Designing a nanobody against a DUF433 domain-containing protein

The target is a bacterial DUF433 domain-containing protein: MSTVAQSHIRLDENRVAWIDDTRVKVIEIAVDKIAHGCSPEEMHFQYPHLSLAQIHAALTYYYDHQDEFDAEIARQLQDVKNLRAASQGTPLHNRLRSLGLIK

The starting nanobody, numbered sequentially along its chain: QVQLVESGGGSVQAGGSLRLSCAASGSISSIIAMGWYRQAPGKQRELVAAINGDGLSRYADFVKGRFTISRDNAKNTVYLQMNSLKPEDTAVYYCKAVVRDEELPFLTLYYWGQGTQVTVSS

Backbone model:
Amino acid sequence: MSTVAQSHIRLDENRVAWIDDTRVKVIEIAVDKIAHGCSPEEMHFQYPHLSLAQIHAALTYYYDHQDEFDAEIARQLQDVKNLRAASQGTPLHNRLRSLGLIK
Amino acid sequence: QVQLVESGGGSVQAGGSLRLSCAASGSISSIIAMGWYRQAPGKQRELVAAINGDGLSRYADFVKGRFTISRDNAKNTVYLQMNSLKPEDTAVYYCKAVVRDEELPFLTLYYWGQGTQVTVSS
């Protein structure tokens, strides 16, 4: 008996998971599922260039690595929250904006 | 911030046609897809059609070739041409934009229009 392996998931040099060459990351599909409750069929409409097989592969990869993904999502959300709370209206925020380093 | 303005709804006899429009404004460069949903009284909101930035489109099975989604990039407007309308197409139709967050690219935000009523009488 042999294992049938069909992977639509690729890792880049920074270990970020992507769906084939579609420019869609696995974490984007994961967040759509977690935050919006999207079904694979709804995702299929939102990403017309993706197949259902690719969407299901992304969800499978997410659940196989769920603790890692959930931790990364939480970390990035906390970083944005901290950045917005700490930098709004300060001289540093204004300086960074004038240098084009932030919006 | 993305604002969506819908138009084109109304009443029509079965077999008739309507063209819905959804004009997008604001931070439109972050829009990755737009689409149409509908909701009939007592039912859940359901997907009708979607289109991405490259013009690729997808349709719900119940559309069966009767509706066509298209976009005008110069006007940042998405259209839904609805032909051969049936009484069961009666619903409020909502435009939706899926927008990638500027600071958290894995986070998408949904923006909805106010909805436009489509009524198809037999």

Every structure and outcome here comes from a prediction model, and no binding was measured.

What happens with the binder replacements R58L, E102D and Y110L? R58, in CDR2, hydrogen-bonds to the target's H44 and P48. In CDR3, E102 has no lasting contact, while Y110 lies against the target's H36 and C38 and hydrogen-bonds to Q46. The trio is predicted to be very harmful, leaving no reliable pose. Leucine side chains cannot hydrogen-bond, which may contribute.

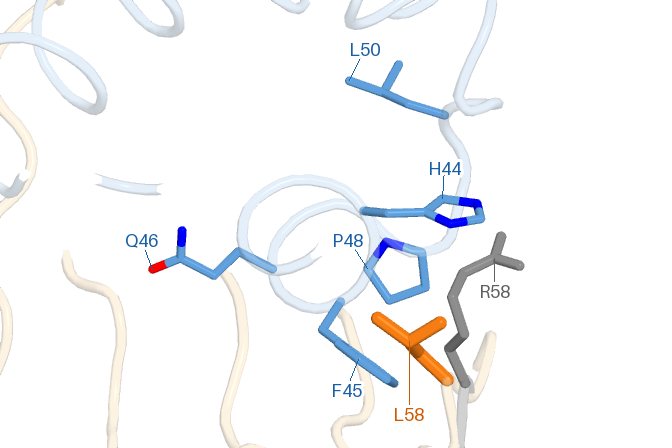
R58L laid onto the earlier pose near target H44, F45 and P48, with the old side chain gray, the new one orange and the target's residues blue. Dashes in these pictures mark polar contacts in a single prediction; the text counts only contacts that most of the models share.

How do R58Y and Y110R fare at those same hydrogen-bonding positions? Together they are predicted to be harmless, though no improvement. Binder Y58 still bonds to target H44, and R110 still meets H36. The pose shifts, adding contacts with target F45 and Q46 but losing salt bridges to E28 and R84, so gains may offset losses. The starting design stays.

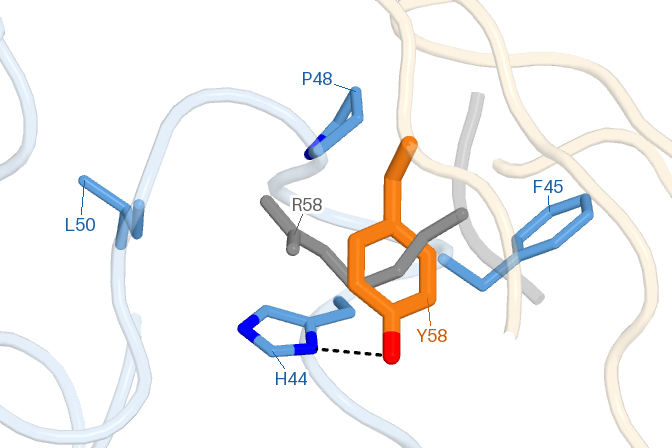
R58Y beside target H44, F45 and P48.

What about N52S, K96V and T108Y? Binder N52 rests on target P48, K96 grazes Q46, and T108 hydrogen-bonds to D32 and, through its backbone, to H36. This round is predicted to be very harmful. No dependable pose emerges; tyrosine may be too bulky for the threonine's place against a target helix.

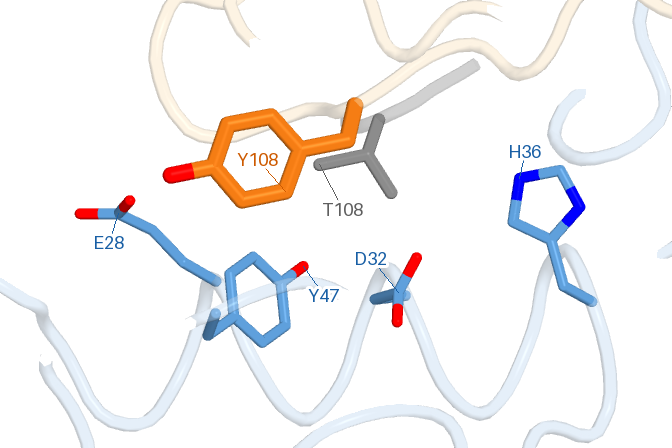
T108Y near target D32 and H36.

Next, what do R100T and Y110F do, where binder R100 forms a salt bridge with target E28 and Y110 bonds to Q46? The prediction is that they are harmful, and the pose becomes uncertain. Threonine lacks the charge and phenylalanine the hydroxyl. Round two tolerated losing both interactions, but there new contacts may have compensated.

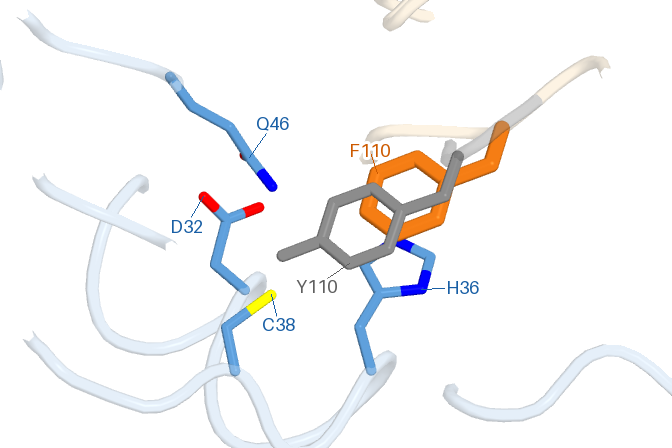
Y110F near target H36, C38 and Q46.

How does R58Y do alongside K96P and P105L? Binder R58 bonds to target H44, while in CDR3 K96 skims Q46 and P105 has no steady partner. The combination is predicted to be very harmful, with no trustworthy pose. Since R58Y was tolerated earlier, suspicion falls on adding and removing prolines, which could reshape the loop.

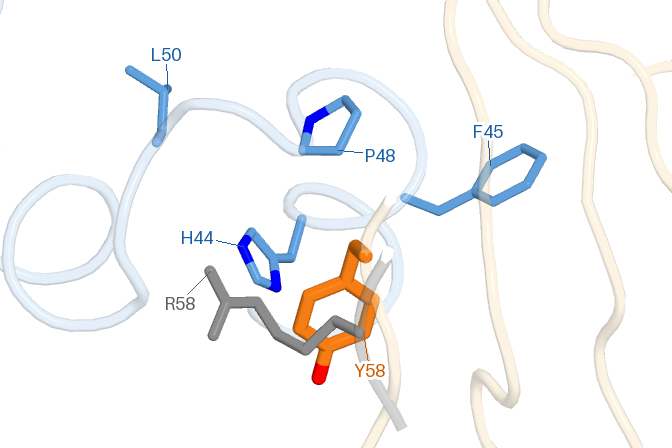
R58Y with target H44, F45 and P48.

What follows from I51L, L56F and D101Y? Binder I51 has no regular contact, L56 leans on target P48 and H49, and D101 pairs with R84. These too are predicted to be very harmful. The binder finds no settled position, perhaps because of the added bulk or the removed charge.

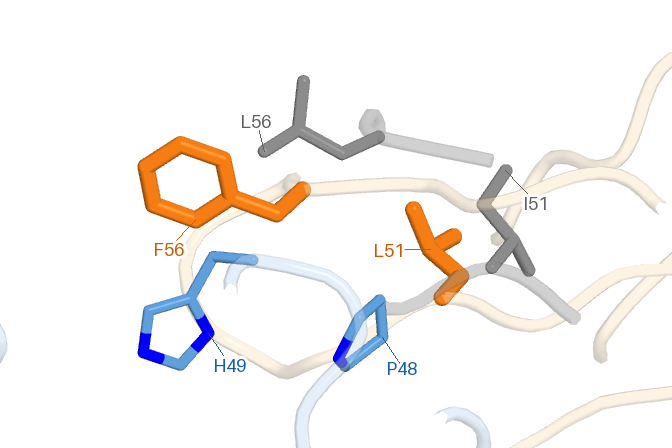
L56F and I51L near target P48 and H49.

What comes of I32V, L104F and F106W? Binder I32, in CDR1, touches target Y47. L104 sits against the target's helical Q76, L77 and V80, and F106 against a patch including I27, V31 and Q76. The set is predicted to be neutral, and is not kept. In a shifted pose, V32 loses contact, F104 reaches target V80, L83 and R84, and W106 covers V31, Q76, L77 and V80. The larger rings seem to trade one set of contacts for another.

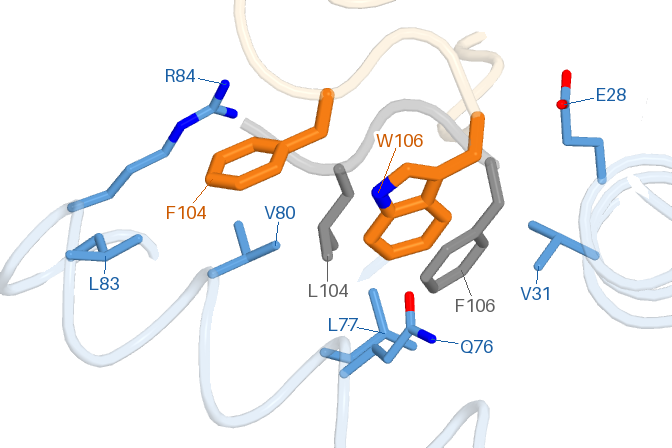
F106W and L104F among target V31, Q76, L77, V80, L83 and R84.

How about A33V, R100K and L104R? Binder A33 only brushes target Q46, R100 pairs with E28, and L104 lies along Q76, L77 and V80. This round is predicted to be helpful, and all three replacements enter the best design so far. V33 meets target F45 and Q46, K100 keeps the salt bridge and adds a hydrogen bond to Y47, and R104 retains only V80. The pose shifts, letting binder N52 bond to the backbone of target F45. A closer fit along the target's F45 to Y47 stretch may explain the gain.

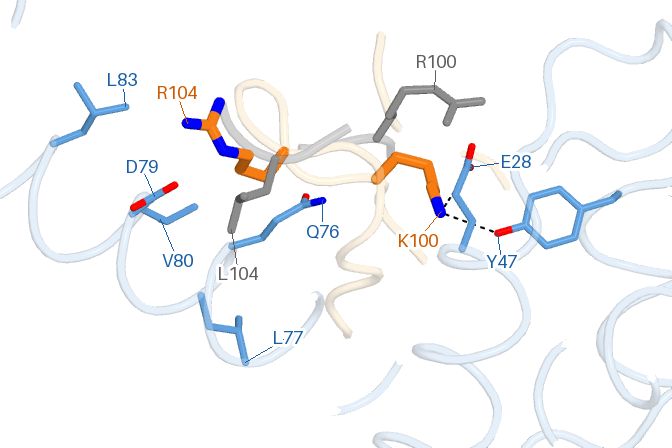
L104R and R100K with target E28, Y47 and V80.

From there, what do D54V, L56I and E103L bring? Binder D54 now touches target P48, L56 grazes F45, and E103 has no steady partner. They are predicted to be helpful and are carried forward. The contacts hardly change, so they do not explain the result, though valine may suit the nonpolar ring of target P48 better than a charged aspartate.

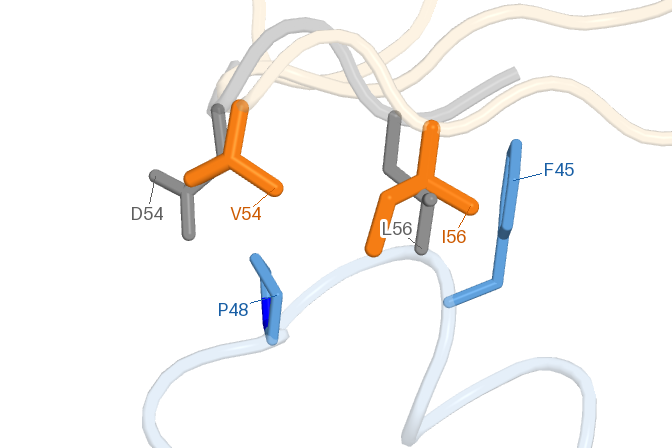
D54V and L56I near target F45 and P48.

And what of I32L and V99A, where binder I32 only skims target Q46 and Y47, and V99 has no lasting contact? The pair is predicted to be helpful, and both join the best design so far. L32 now rests against Q46 and Y47, while A99 still has no partner. Leucine branches farther from the backbone than isoleucine, which may improve its reach.

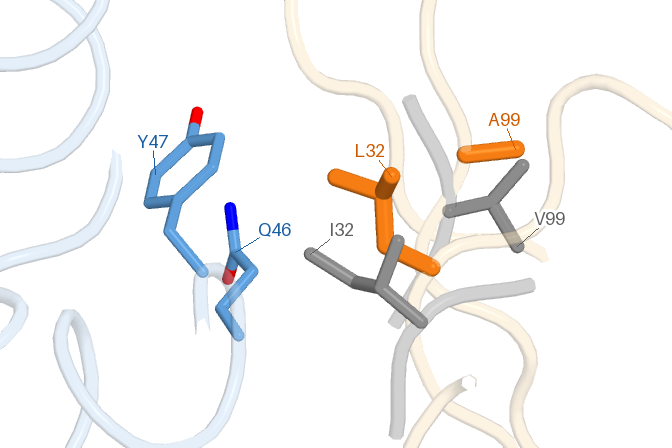
I32L and V99A near target Q46 and Y47.

What happens with V33T, K100R and R104L? Binder V33 contacts target F45 and Q46, K100 holds E28 and Y47, and R104 touches V80. The change is predicted to be harmful and is dropped. T33 keeps its neighbours and L104 regains target Q76 and L77, but R100 loses Y47, and binder F106 and L107 leave L77. The missing bond to Y47, or a more polar residue beside F45, could be responsible.

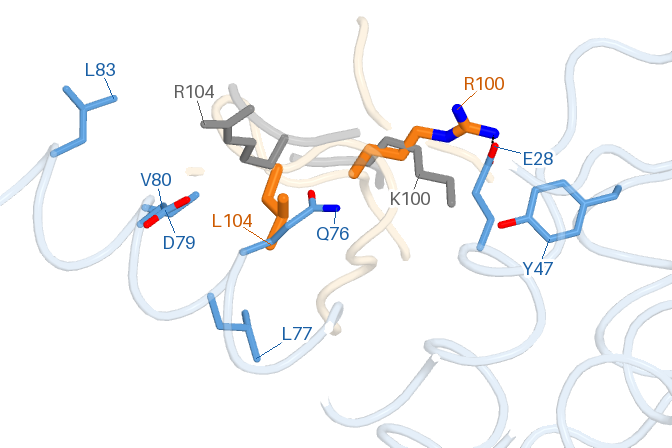
R104L and K100R with target E28, Y47, Q76, L77 and V80.

How do V33A, A50Y and F106W compare? Binder V33 and A50 both meet target F45, while F106 sits against V31, Q76 and L77. Here the predicted effect is very harmful. A33 scarcely reaches F45, Y50 still touches it, and W106 gains a hydrogen bond to Q76 as both it and binder L107 lose L77. Tryptophan was tolerated in round seven, so the altered fit around F45 may matter more.

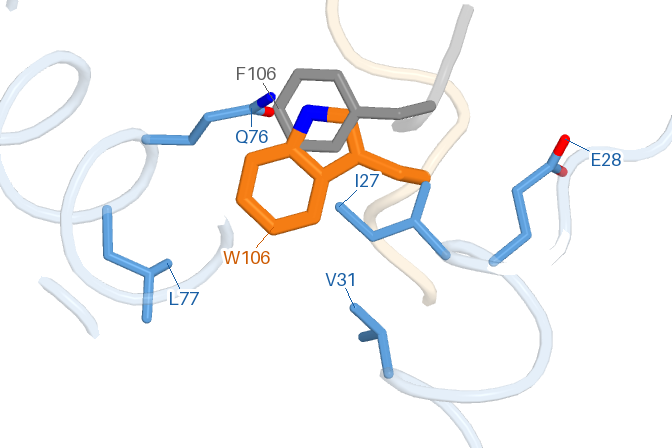
F106W among target E28, V31, Q76 and L77.

What about L103W, L107F and Y110N? Binder L103 brushes target R84, L107 lies on L77 and V80, and Y110 rests against H36. They are predicted to be very harmful. F107 spreads across target V31, I73, Q76, L77 and L83, yet W103 finds no partner, N110 only grazes H36, and binder F106 loses L77. Broader contact at one position apparently cannot make up for the rest.

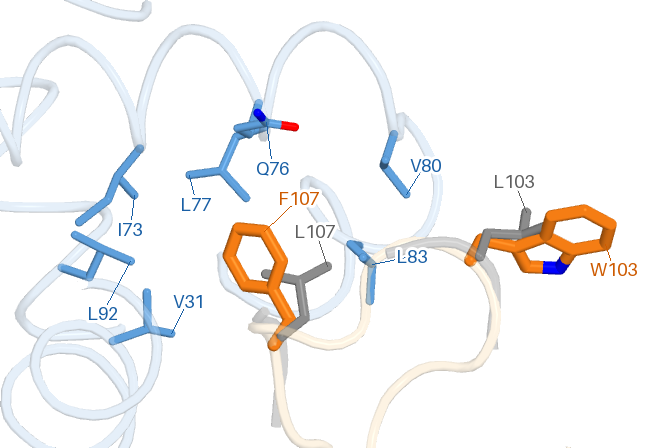
L107F and L103W with target V31, I73, Q76, L77 and L83.

What do the conservative replacements A50S, R58K and T108S do? Binder A50 and R58 touch target F45, and T108 bonds to D32 and H36. The round is predicted to be harmful. All three new residues keep those contacts, although binder L107 slips off target L77. The contacts offer little explanation beyond that loss.

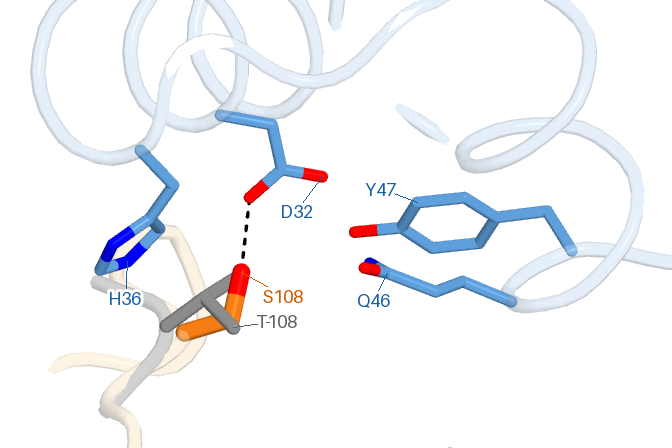
T108S beside target D32 and H36.

What results from L32F, K100R and F106Y? Binder L32 meets target Q46 and Y47, K100 engages E28 and Y47, and F106 covers V31, Q76 and L77. The combination is predicted to be very harmful. F32 keeps only Y47, R100 only E28 and Y106 only Q76, while binder T108 loses its bond to target D32. Tyrosine's hydroxyl may be unwelcome beside V31 and L77, but the losses are widespread.

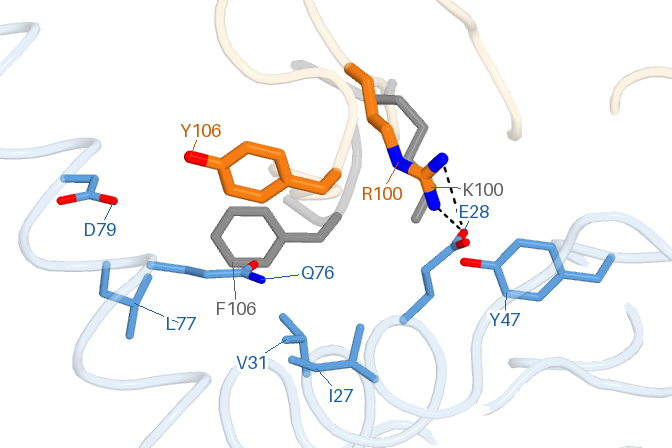
F106Y and K100R with target E28, V31, Y47, Q76 and L77.

How do A50E, I51F and L103Q turn out, given that binder A50 contacts target F45, I51 just brushes it and L103 skims R84? They are predicted to be very harmful. The pose shifts, and none of the new residues holds a steady contact. A charged glutamate is probably a poor neighbour for the ring of F45.

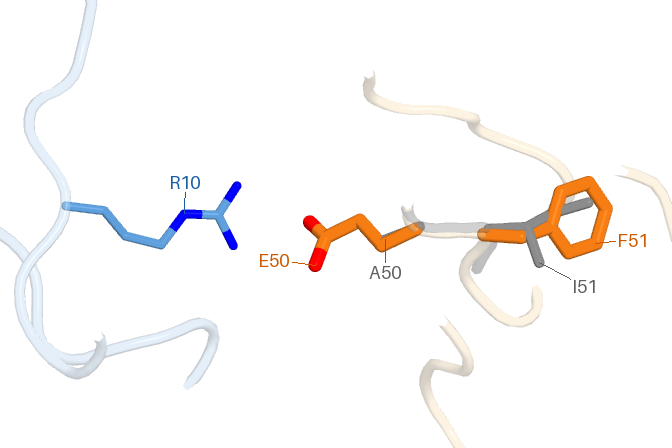
A50E and I51F, with the old binder laid onto the new pose, near target R10.

What about A50F and L107H, where binder A50 faces target F45 and L107 covers L77 and V80? This pair is predicted to be very harmful, leaving no credible pose. Phenylalanine might crowd F45, and polar histidine may suit the nonpolar helix face poorly.

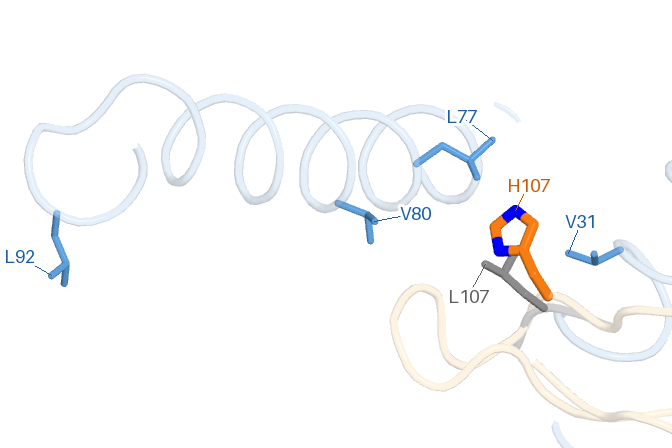
L107H near target V31, L77 and V80.

What follows from A50I, R58D and R104A, with binder A50 and R58 against target F45 and R104 against V80? The prediction is again very harmful. The binder adopts a different pose: I50 meets target L83, D58 forms salt bridges with K81 and R84, and A104 has no steady contact. Disturbing both neighbours of F45, one by reversing its charge, may undo the earlier fit.

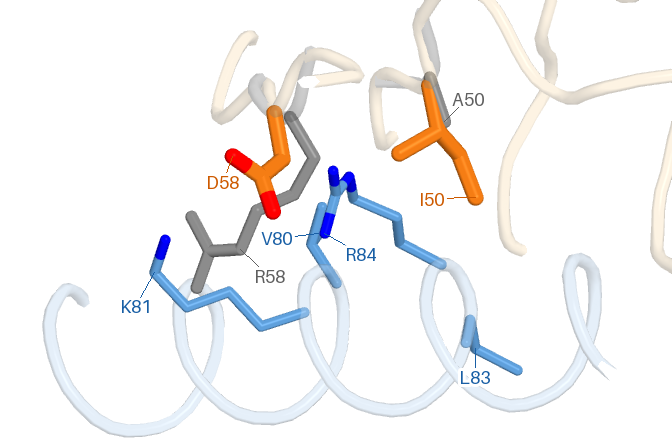
R58D and A50I, with the old binder laid onto the new pose, near target K81, L83 and R84.

How do G53S, V98T and R104L fare? Binder G53 has no regular partner, V98 touches target Q46, and R104 touches V80. They are predicted to be harmless but bring no gain, and are not kept. S53 grazes target P48, T98 loosens from Q46, and L104 regains Q76 and L77 while binder F106 and L107 lose L77. This suggests that the cost in round eleven came more from V33T or K100R than from R104L.

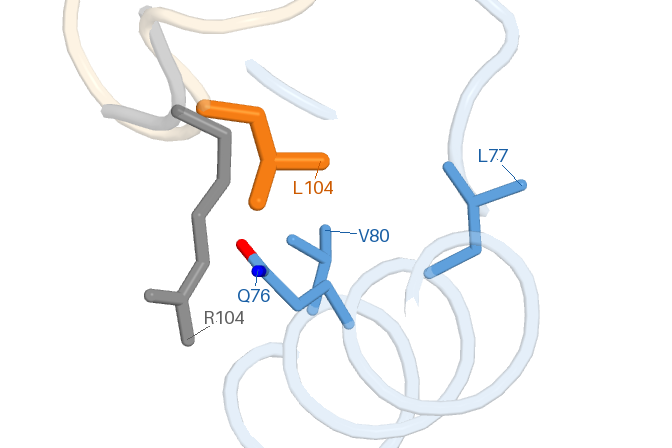
R104L, with the old binder laid onto the new pose, beside target Q76, L77 and V80.

The best design overall comes from round ten and carries I32L, A33V, D54V, L56I, V99A, R100K, E103L and L104R. It is predicted to be far better than the start, with a confidently modelled interface: QVQLVESGGGSVQAGGSLRLSCAASGSISSILVMGWYRQAPGKQRELVAAINGVGISRYADFVKGRFTISRDNAKNTVYLQMNSLKPEDTAVYYCKAVAKDELRPFLTLYYWGQGTQVTVSS

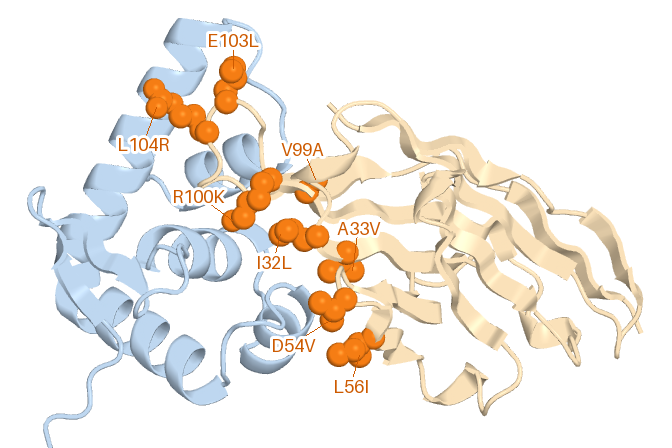
The whole final complex, with the target pale blue, the binder pale orange and the side chains that differ from the start as orange spheres.

What does this target want from a binder? Along its F45 to P48 stretch, the predictions favor modest nonpolar side chains: leucine at binder position 32, valine at 33, 54 and 98, and alanine at 50, with N52 bonding to the target's backbone and R58 lying against F45. They favor lysine at binder position 100, which reaches both target E28 and Y47. On the target's helices, they favor binder F106 and L107 over the nonpolar V31, L77 and V80, T108 bonding to D32 and H36, and Y110 against H36. Position 104 appears to accept arginine or leucine.

The predictions argue against larger or more polar residues at binder position 50, polar ones on the nonpolar helix patch, losing the positive charge at 100, and moving prolines in CDR3. Because every round combined replacements, these preferences are inferences from groups of changes.